Substitutions in a minibinder against an S4 domain protein

The binder covers a mostly helical surface of an RNA-binding S4 domain-containing protein from Actinomycetota, where a small patch of leucine and alanine is bordered by arginine, lysine and histidine. All structures and binding outcomes here are computed, and none has been measured in an experiment.

Target sequence: MASDEGPTRIDSWIWSVRLTKTRSLAAAACRAGHVRVNGERVKPAHGVRNGDEVRLRHAGRERIVVVSRLVRKRVGAAIAAECFVDNSPPAPPREEVPVVGHRDRGTGRPTKRDRREIDQLRGGR

Starting binder sequence: GESEEEIQERLNRRIGRMINRRVRRVERELAGATEEERGRAIEQVIEYFDRKFARELARADAEAAQ

Folding the sequences together gives this model.
């Protein structure tokens, strides 16, 4: 059961071992160019294998892991830890660059211009 | 309550559709931009959904850690 680890999509694997909270976030990271396998940018459907080095930039941190076990469904944290060797830098402090809006000078507005720009990029217009 | 698998399925359906739509829009609207600019815009989509649904995602992760 665990011995034949046929190809698994990189987006599914990333999600299955809990490096992202949803599959769509993993796929979006691939499309953003923020997932590399063995140093090369990959598409979400890329087949990952044992021994691959996966580098993921997500949520303001970089994860660098070497695949040691393929899984095809999201597993619990203990099992997920067995699926890769974690070579990531330590998790950064939670006070990473703030979204400027929550520290604005009392207007408190979450930078409406920034949001409009993001919405336009996301097709809000 | 809800099992971890049920929570993950619900989150994947709801949030995944929103993310996918927005990423595709970024890709269309920035088709003439550099890969780096598109990647930055997609990253902002990712960060937005991480924050917007933080409570739902954190609950699913905590239950799955059991």
């Amino acid at each position: 059961m665990a011995s034949d680890e046929g190809p698994t999509r990189i987006d599914s694997w990333i999600w299955s071992v809990r490096l992202t909270k949803t599959r769509s976030l993993a796929a979006a990271a691939c499309r953003a160019g923020h997932v590399r396998v063995n140093g090369e940018r990959v598409k979400p459907a890329h087949g990952v294998r044992n021994g691959d080095e996966v580098r993921l930039r997500h949520a303001g941190r970089e994860r660098i892991v070497v695949v040691s076990r393929l899984v095809r469904k999201r597993v619990g944290a203990a099992i997920a830890a067995e699926c890769f060797v974690d070579n990531s830098p330590p998790a950064p402090p939670r006070e990473e660059v703030p979204v400027v809006g929550h520290r604005d000078r009392g207007t408190g507005r979450p930078t409406k211009r920034d949001r409009r720009e993001i919405d336009q990029l996301r097709g809000g217009r | 309550g809800e099992s971890e698998e049920e929570i993950q399925e619900r989150l994947n359906r709801r949030i995944g559709r929103m993310i996918n739509r927005r990423v595709r829009r970024v890709e269309r609207e920035l088709a003439g931009a550099t890969e780096e600019e598109r990647g930055r815009a997609i990253e902002q989509v990712i960060e937005y959904f991480d924050r917007k649904f933080a409570r739902e995602l954190a609950r699913a992760d905590a239950e799955a850690a059991q």

The binder has 66 residues and two helices. Ile19 on its first helix and Ile42 and Ile46 on its second rest against the target stretch from Ser24 to Ala32, while acidic binder residues pair with target Arg31, Arg41 and Arg74. Each variant is built from and compared with the working design, the best so far, which at first is the starting binder.

1. G16S with I46V makes predicted binding much weaker. Binder Gly16, on the first helix, grazes target Ser24, while binder Ile46 sits against target Leu25, Ala28 and Ala29. The variant has no reliable placement on the target. Serine may crowd a close approach, or valine may leave a hydrophobic gap, but their effects cannot be separated. Neither is kept.

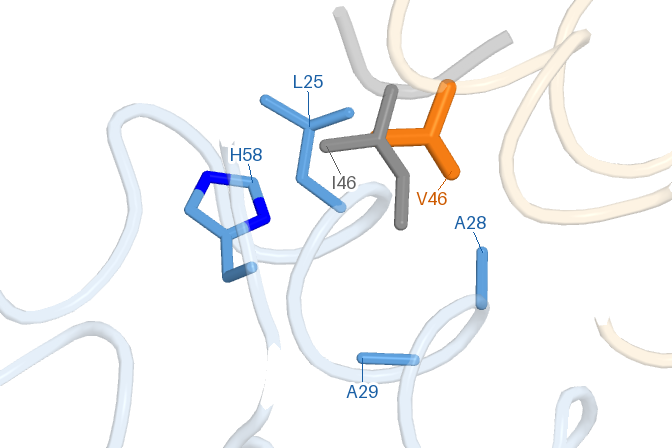
I46V beside target Leu25, Ala28, Ala29 and His58, with the old side chain gray, the new one orange and target residues blue. In every panel, a dashed line is a polar contact in that particular model; the text goes by what most predictions agree on, which may be fewer bonds.

2. Taken alone, D50W is predicted to bind far less tightly than the working design. Binder Asp50, on the second helix, lies just within reach of target Lys21, Leu25, His58 and Ala59. With tryptophan, no convincing complex forms, perhaps because a bulky ring replaces a small acid suited to the nearby lysine. Asp50 stays.

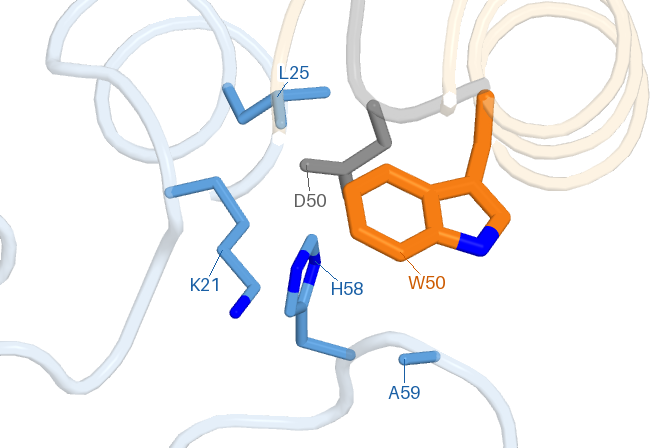
D50W with target Lys21, Leu25, His58 and Ala59.

3. Given L30Y and I42Y, modelled binding drops. Binder Leu30, on the first helix, has no persistent target contact, whereas binder Ile42 nestles against target Ala28, Arg31 and Ala32. The variant's position is uncertain. Tyrosine may be too large for the isoleucine's site, though either substitution could be responsible, and both are set aside.

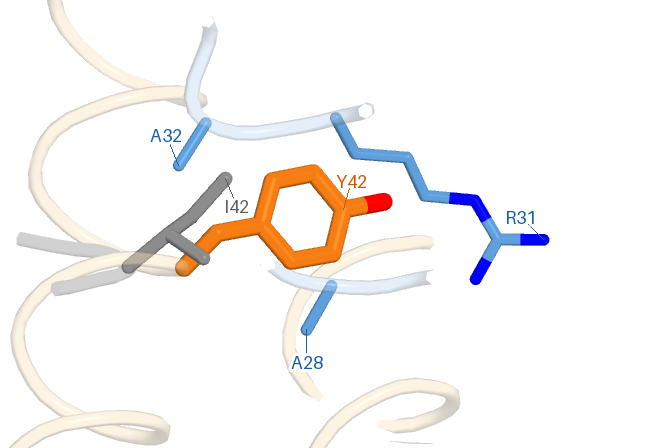
I42Y with target Ala28, Arg31 and Ala32.

4. Following Q8R and D61P, the complex shows severely impaired predicted binding. Binder Gln8, on the first helix, hydrogen-bonds to target Trp15 and leans on target Arg74, which also pairs with Asp61 on the binder's second helix. The variant finds no dependable fit. Arginine could repel that target arginine, and proline both removes a charge and tends to break helices. Neither is retained.

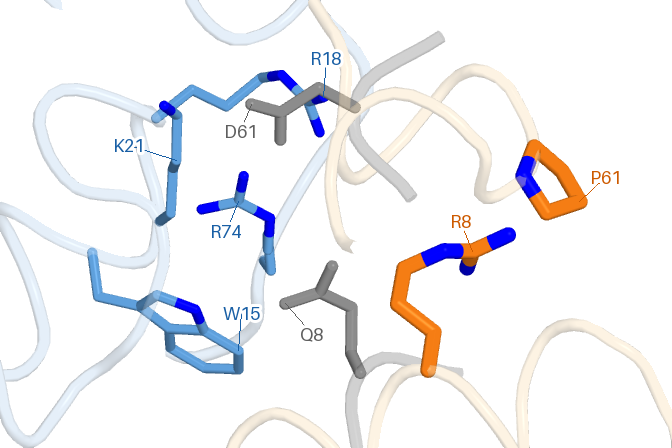
Q8R and D61P laid onto the earlier pose, with target Trp15, Arg18, Lys21 and Arg74.

5. V26D makes computed binding much weaker. Binder Val26, on the first helix, touches target Leu121, and with aspartate the binder cannot be placed confidently. Putting a charge in nonpolar surroundings is costly, which could disturb this contact or the binder's own fold. Valine stays.

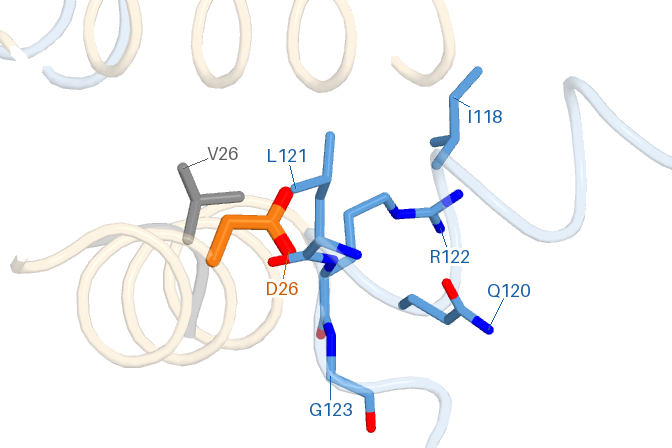
V26D laid onto the earlier pose, near target Ile118, Leu121 and Arg122.

6. On its own, the E27L variant is expected to bind far less tightly than the working design. Binder Glu27, on the first helix, forms a salt bridge, a pairing of opposite charges, with target Arg31. Leucine cannot do this, and no clear binding arrangement remains, suggesting that the pair anchors the binder. Glutamate stays.

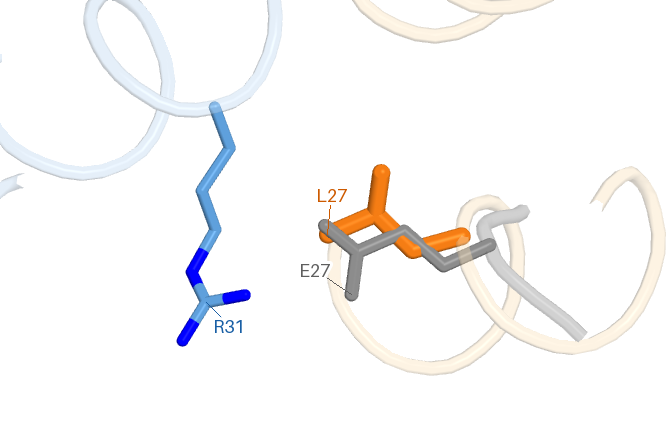
E27L laid onto the earlier pose, with target Arg31.

7. With N20D and E43T, predicted binding rises. On the binder's first helix, Asn20 only brushes target Ser24, but Asp20 hydrogen-bonds to it. On the second, Thr43 keeps the glutamate's packing against target His34 and adds a hydrogen bond. The binder shifts, bringing its Phe53 against target Lys21 and Thr22 and taking its Gln8 off target Arg74. Either new hydrogen bond could contribute, and both substitutions enter the working design.

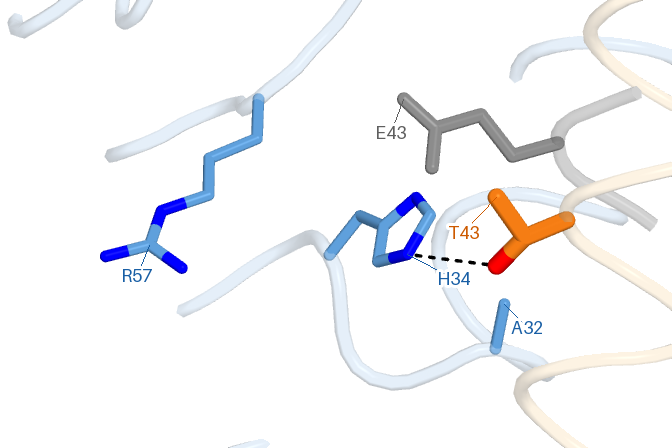
E43T with target Ala32, His34 and Arg57.

8. After G39L and I46W, the modelled complex shows greatly impaired binding. Binder Gly39, on the second helix, skims target Ala32, and binder Ile46 rests on target Leu25 and Ala28. No trustworthy placement emerges. Both substitutions add bulk where the proteins approach closely, so either may hold them apart. Both are dropped.

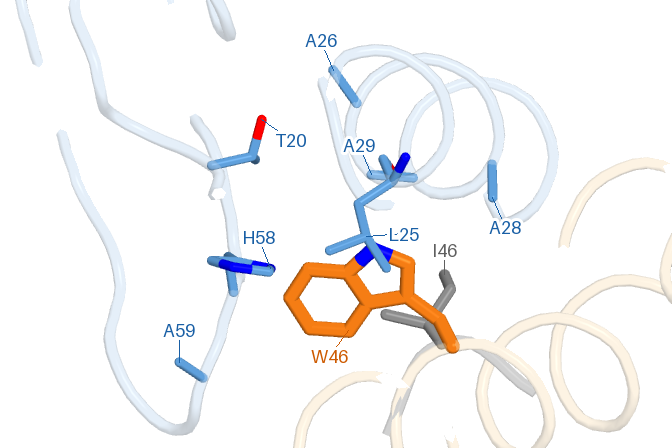
I46W laid onto the earlier pose, near target Leu25, Ala28, Ala29 and His58.

9. R55L makes essentially no difference to predicted binding. Neither arginine nor leucine at this position on the binder's second helix holds a target contact, which probably explains the tolerance. The binder moves and its Phe53 leaves target Thr22, at no evident cost. The working design keeps Arg55.

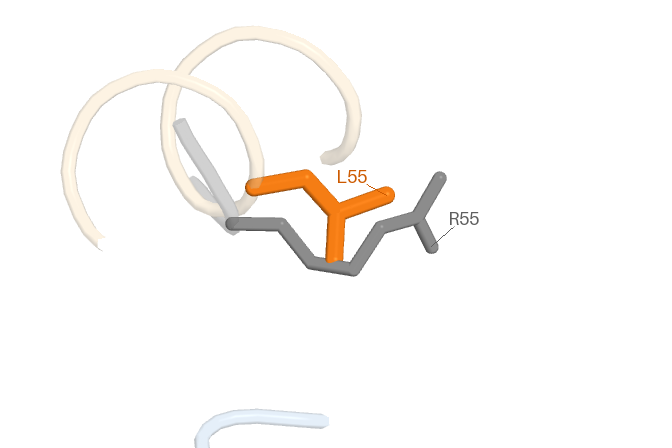
R55L with the old binder laid onto the new pose and no target residue close enough to draw.

10. Taken alone, the L57F variant is predicted to bind more tightly than the working design. Binder Leu57, on the second helix, no longer has its initial contact with target Lys21, whereas phenylalanine reaches target Lys21, Thr22 and Leu25. The larger ring plausibly fills a gap. As the binder resettles, its Asp61 pairs with target Arg18, while its Thr43 and Phe53 lose their packing against the target. L57F is carried forward.

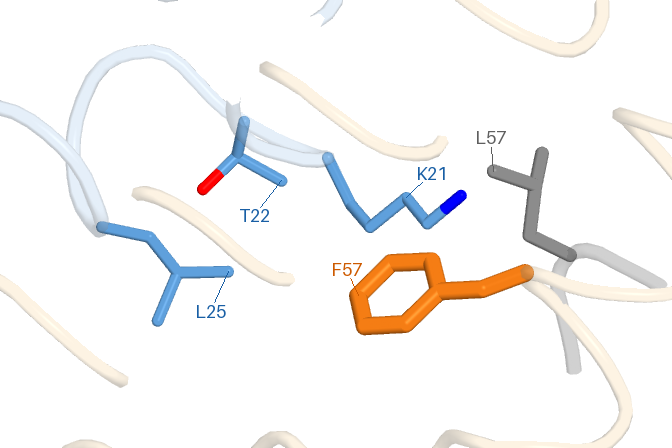
L57F with target Lys21, Thr22 and Leu25, the old binder laid onto the new pose.

11. Given D20S, computed binding drops. Binder Asp20 now has both a salt bridge to target Arg23 and a hydrogen bond to target Ser24. In a shifted complex, serine preserves only the hydrogen bond, which suggests that the negative charge itself is useful. Asp20 stays.

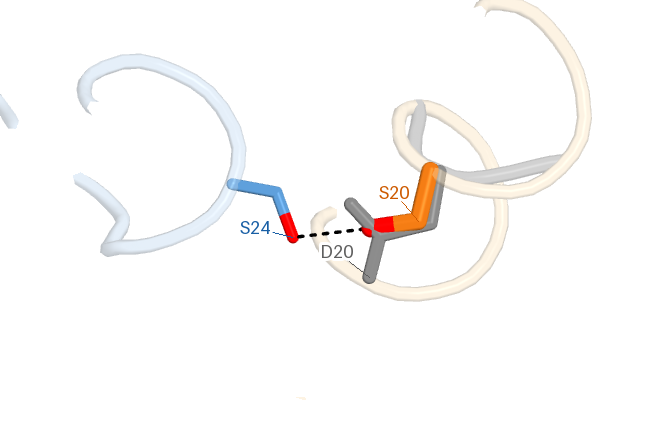
D20S with target Ser24, the old binder laid onto the new pose.

12. Following I46L, the complex shows sharply impaired predicted binding. Binder Ile46 contacts target Leu25, Ala28 and Ala29, but leucine retains only Ala28. The binder shifts, gaining packing on target His34 and Ile118 but losing its salt bridge to target Arg18. Since the two side chains are equal in size and differ in branching, shape appears to matter here. Isoleucine stays.

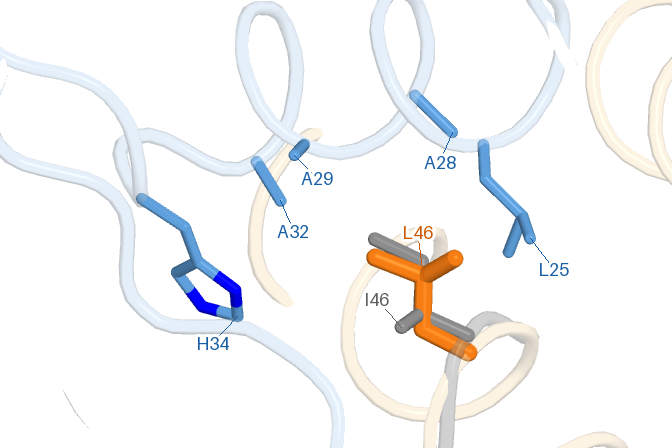
I46L near target Leu25, Ala28 and Ala29, the old binder laid onto the new pose.

13. A54D makes predicted binding stronger. Binder Ala54, on the second helix, has no lasting target contact, while aspartate forms a salt bridge with target Lys21. An accompanying shift brings binder Ile15 onto target Leu121 and binder Met18 onto target Glu117 and Ile118. The new charge pair is the simplest explanation, and A54D joins the working design.

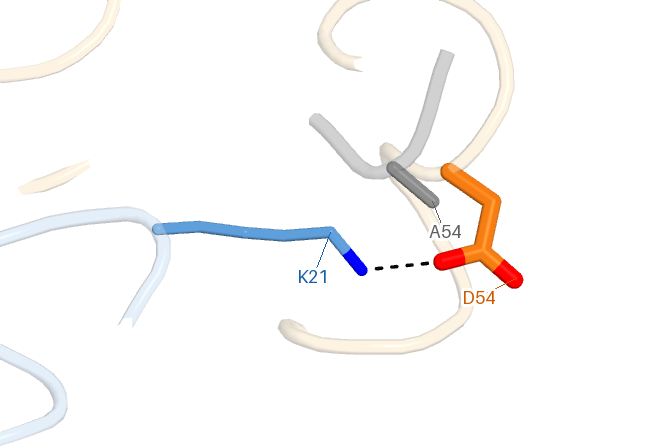
A54D with target Lys21.

14. By itself, the L30F variant is expected to bind about as tightly as the working design. Binder Leu30 now just reaches target Arg105, whereas phenylalanine lies against target Thr107. Binder Glu35 also gains packing on target Arg41. These added contacts bring no clear benefit, and Leu30 stays.

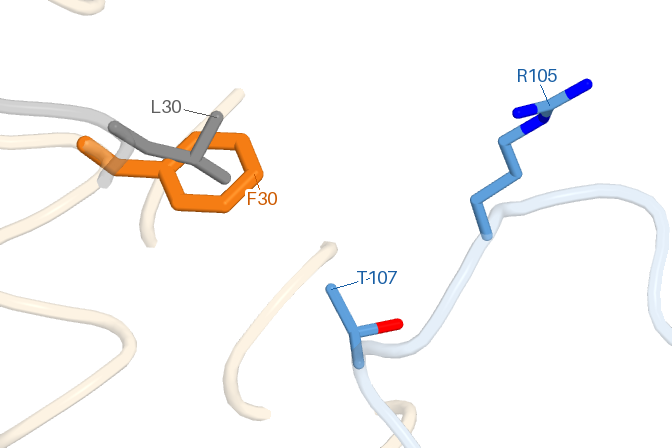
L30F with target Arg105 and Thr107.

15. With R21I and D50E, modelled binding falls. Binder Arg21, on the first helix, pairs with target Asp114 and Glu117 while lying against the like-charged Arg113; isoleucine keeps none of this. Binder Asp50 has a salt bridge and a backbone hydrogen bond with target Lys21 and touches target His58; the longer glutamate only hydrogen-bonds to His58. The binder also shifts, its Ile15 and Met18 losing their contacts as its Phe57 gains packing on target Leu25. Lost charge pairing at either position could explain the decline, and neither substitution is kept.

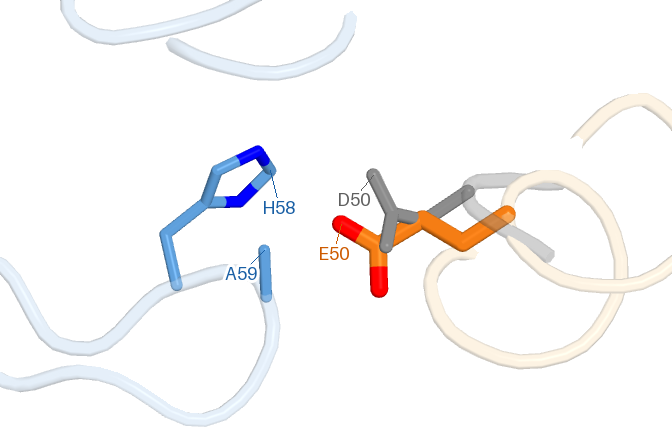
D50E with target His58 and Ala59, the old binder laid onto the new pose.

16. After R25P and E27L, the computed complex shows heavily impaired binding. Binder Arg25, on the first helix, scarcely meets target Thr111, while binder Glu27 still pairs with target Arg31. The variant has no well-defined placement. E27L alone is very damaging in variant 6 and may suffice here, so any further harm from proline in the helix is unresolved. Both are discarded.

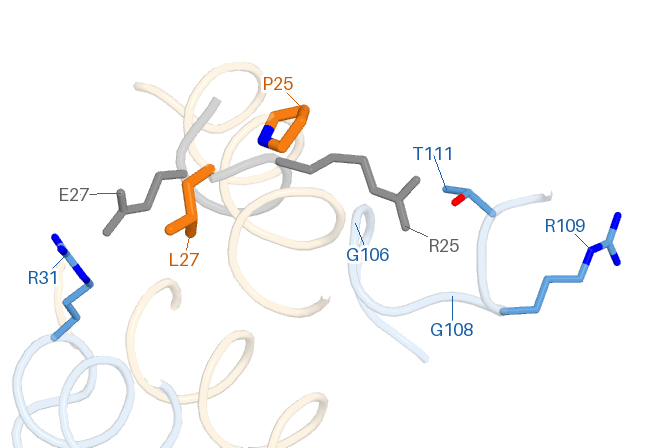
R25P and E27L laid onto the earlier pose, near target Arg31, Arg109 and Thr111.

17. V45H makes predicted binding much weaker. Binder Val45, on the second helix, has only a glancing contact with target Thr107, yet histidine leaves no credible complex. The contacts do not explain so large a loss; disturbed packing between the binder's helices is one possibility. Valine stays.

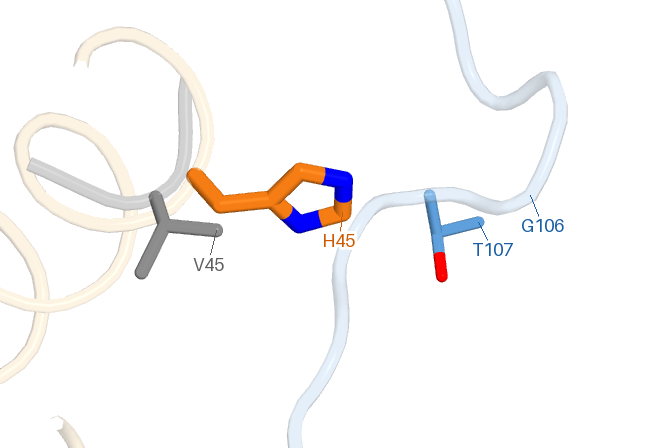
V45H with target Gly106 and Thr107.

18. The variant combining R14N and D61E is predicted to bind more tightly than the working design. Binder Arg14, on the first helix, lightly touches target Glu117, Gln120 and Leu121, and binder Asp61 pairs with target Arg18. Neither replacement contacts the target consistently. The binder repositions, so that its Gln8 hydrogen-bonds to the backbone of target Lys21 and its Asp50 packs against that lysine, while its Ile15 and Met18 lose their contacts. The gain may be indirect, as the substituted residues' own contacts do not explain it. Both are kept.

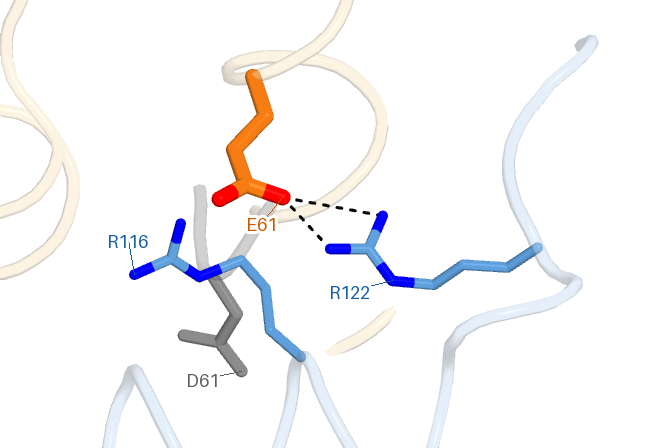
D61E with target Arg116 and Arg122, the old binder laid onto the new pose.

The best design overall is variant 18, which carries R14N, N20D, E43T, A54D, L57F and D61E. It has a confidently modelled interface and is predicted to bind far better than the starting binder.

Final binder sequence: GESEEEIQERLNRNIGRMIDRRVRRVERELAGATEEERGRAITQVIEYFDRKFDREFARAEAEAAQ

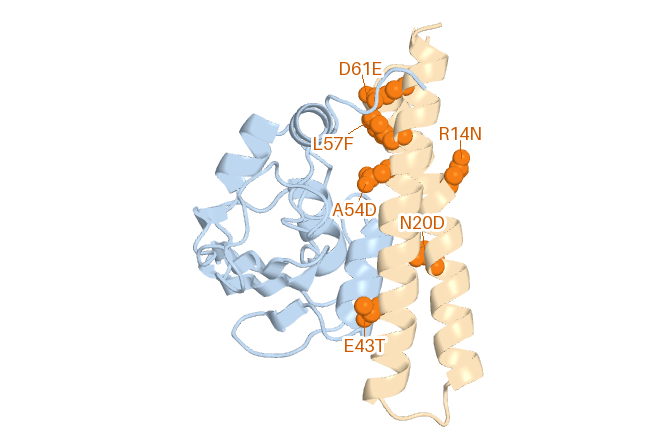
The whole final complex, with the target pale blue, the binder pale orange and side chains that differ from the start as orange spheres.

Against this target, the predictions favor a closely fitted hydrophobic center. Binder Ile19, Ile42 and Ile46 cover the target helix around Leu25, Ala28 and Ala32, and at position 46 even leucine is a poor substitute. Around this center they favor acids facing the target's basic residues: binder Asp20 with target Arg23, Glu27 with Arg31, and Asp50 and Asp54 with Lys21. Binder Glu35 also pairs with target Arg41, though no variant tests it.

Polar and aromatic side chains complete the modelled interface. Binder Gln8 and Asn12 hydrogen-bond to the target backbone, binder Thr43 to target His34, and the backbone of binder Gly16 to target Ser24. Binder Phe53 covers target Lys21 and Thr22. Phenylalanine is also favored over leucine at binder position 57, although its contacts do not persist in the final complex.

The predictions disfavor removing the acids at binder positions 20 and 27, placing tryptophan at 50, and replacing Val26 or Val45 with a charged or polar residue. Extra bulk at binder positions 16, 39, 42 and 46 and proline within either helix also look best avoided, though that evidence comes only from paired substitutions.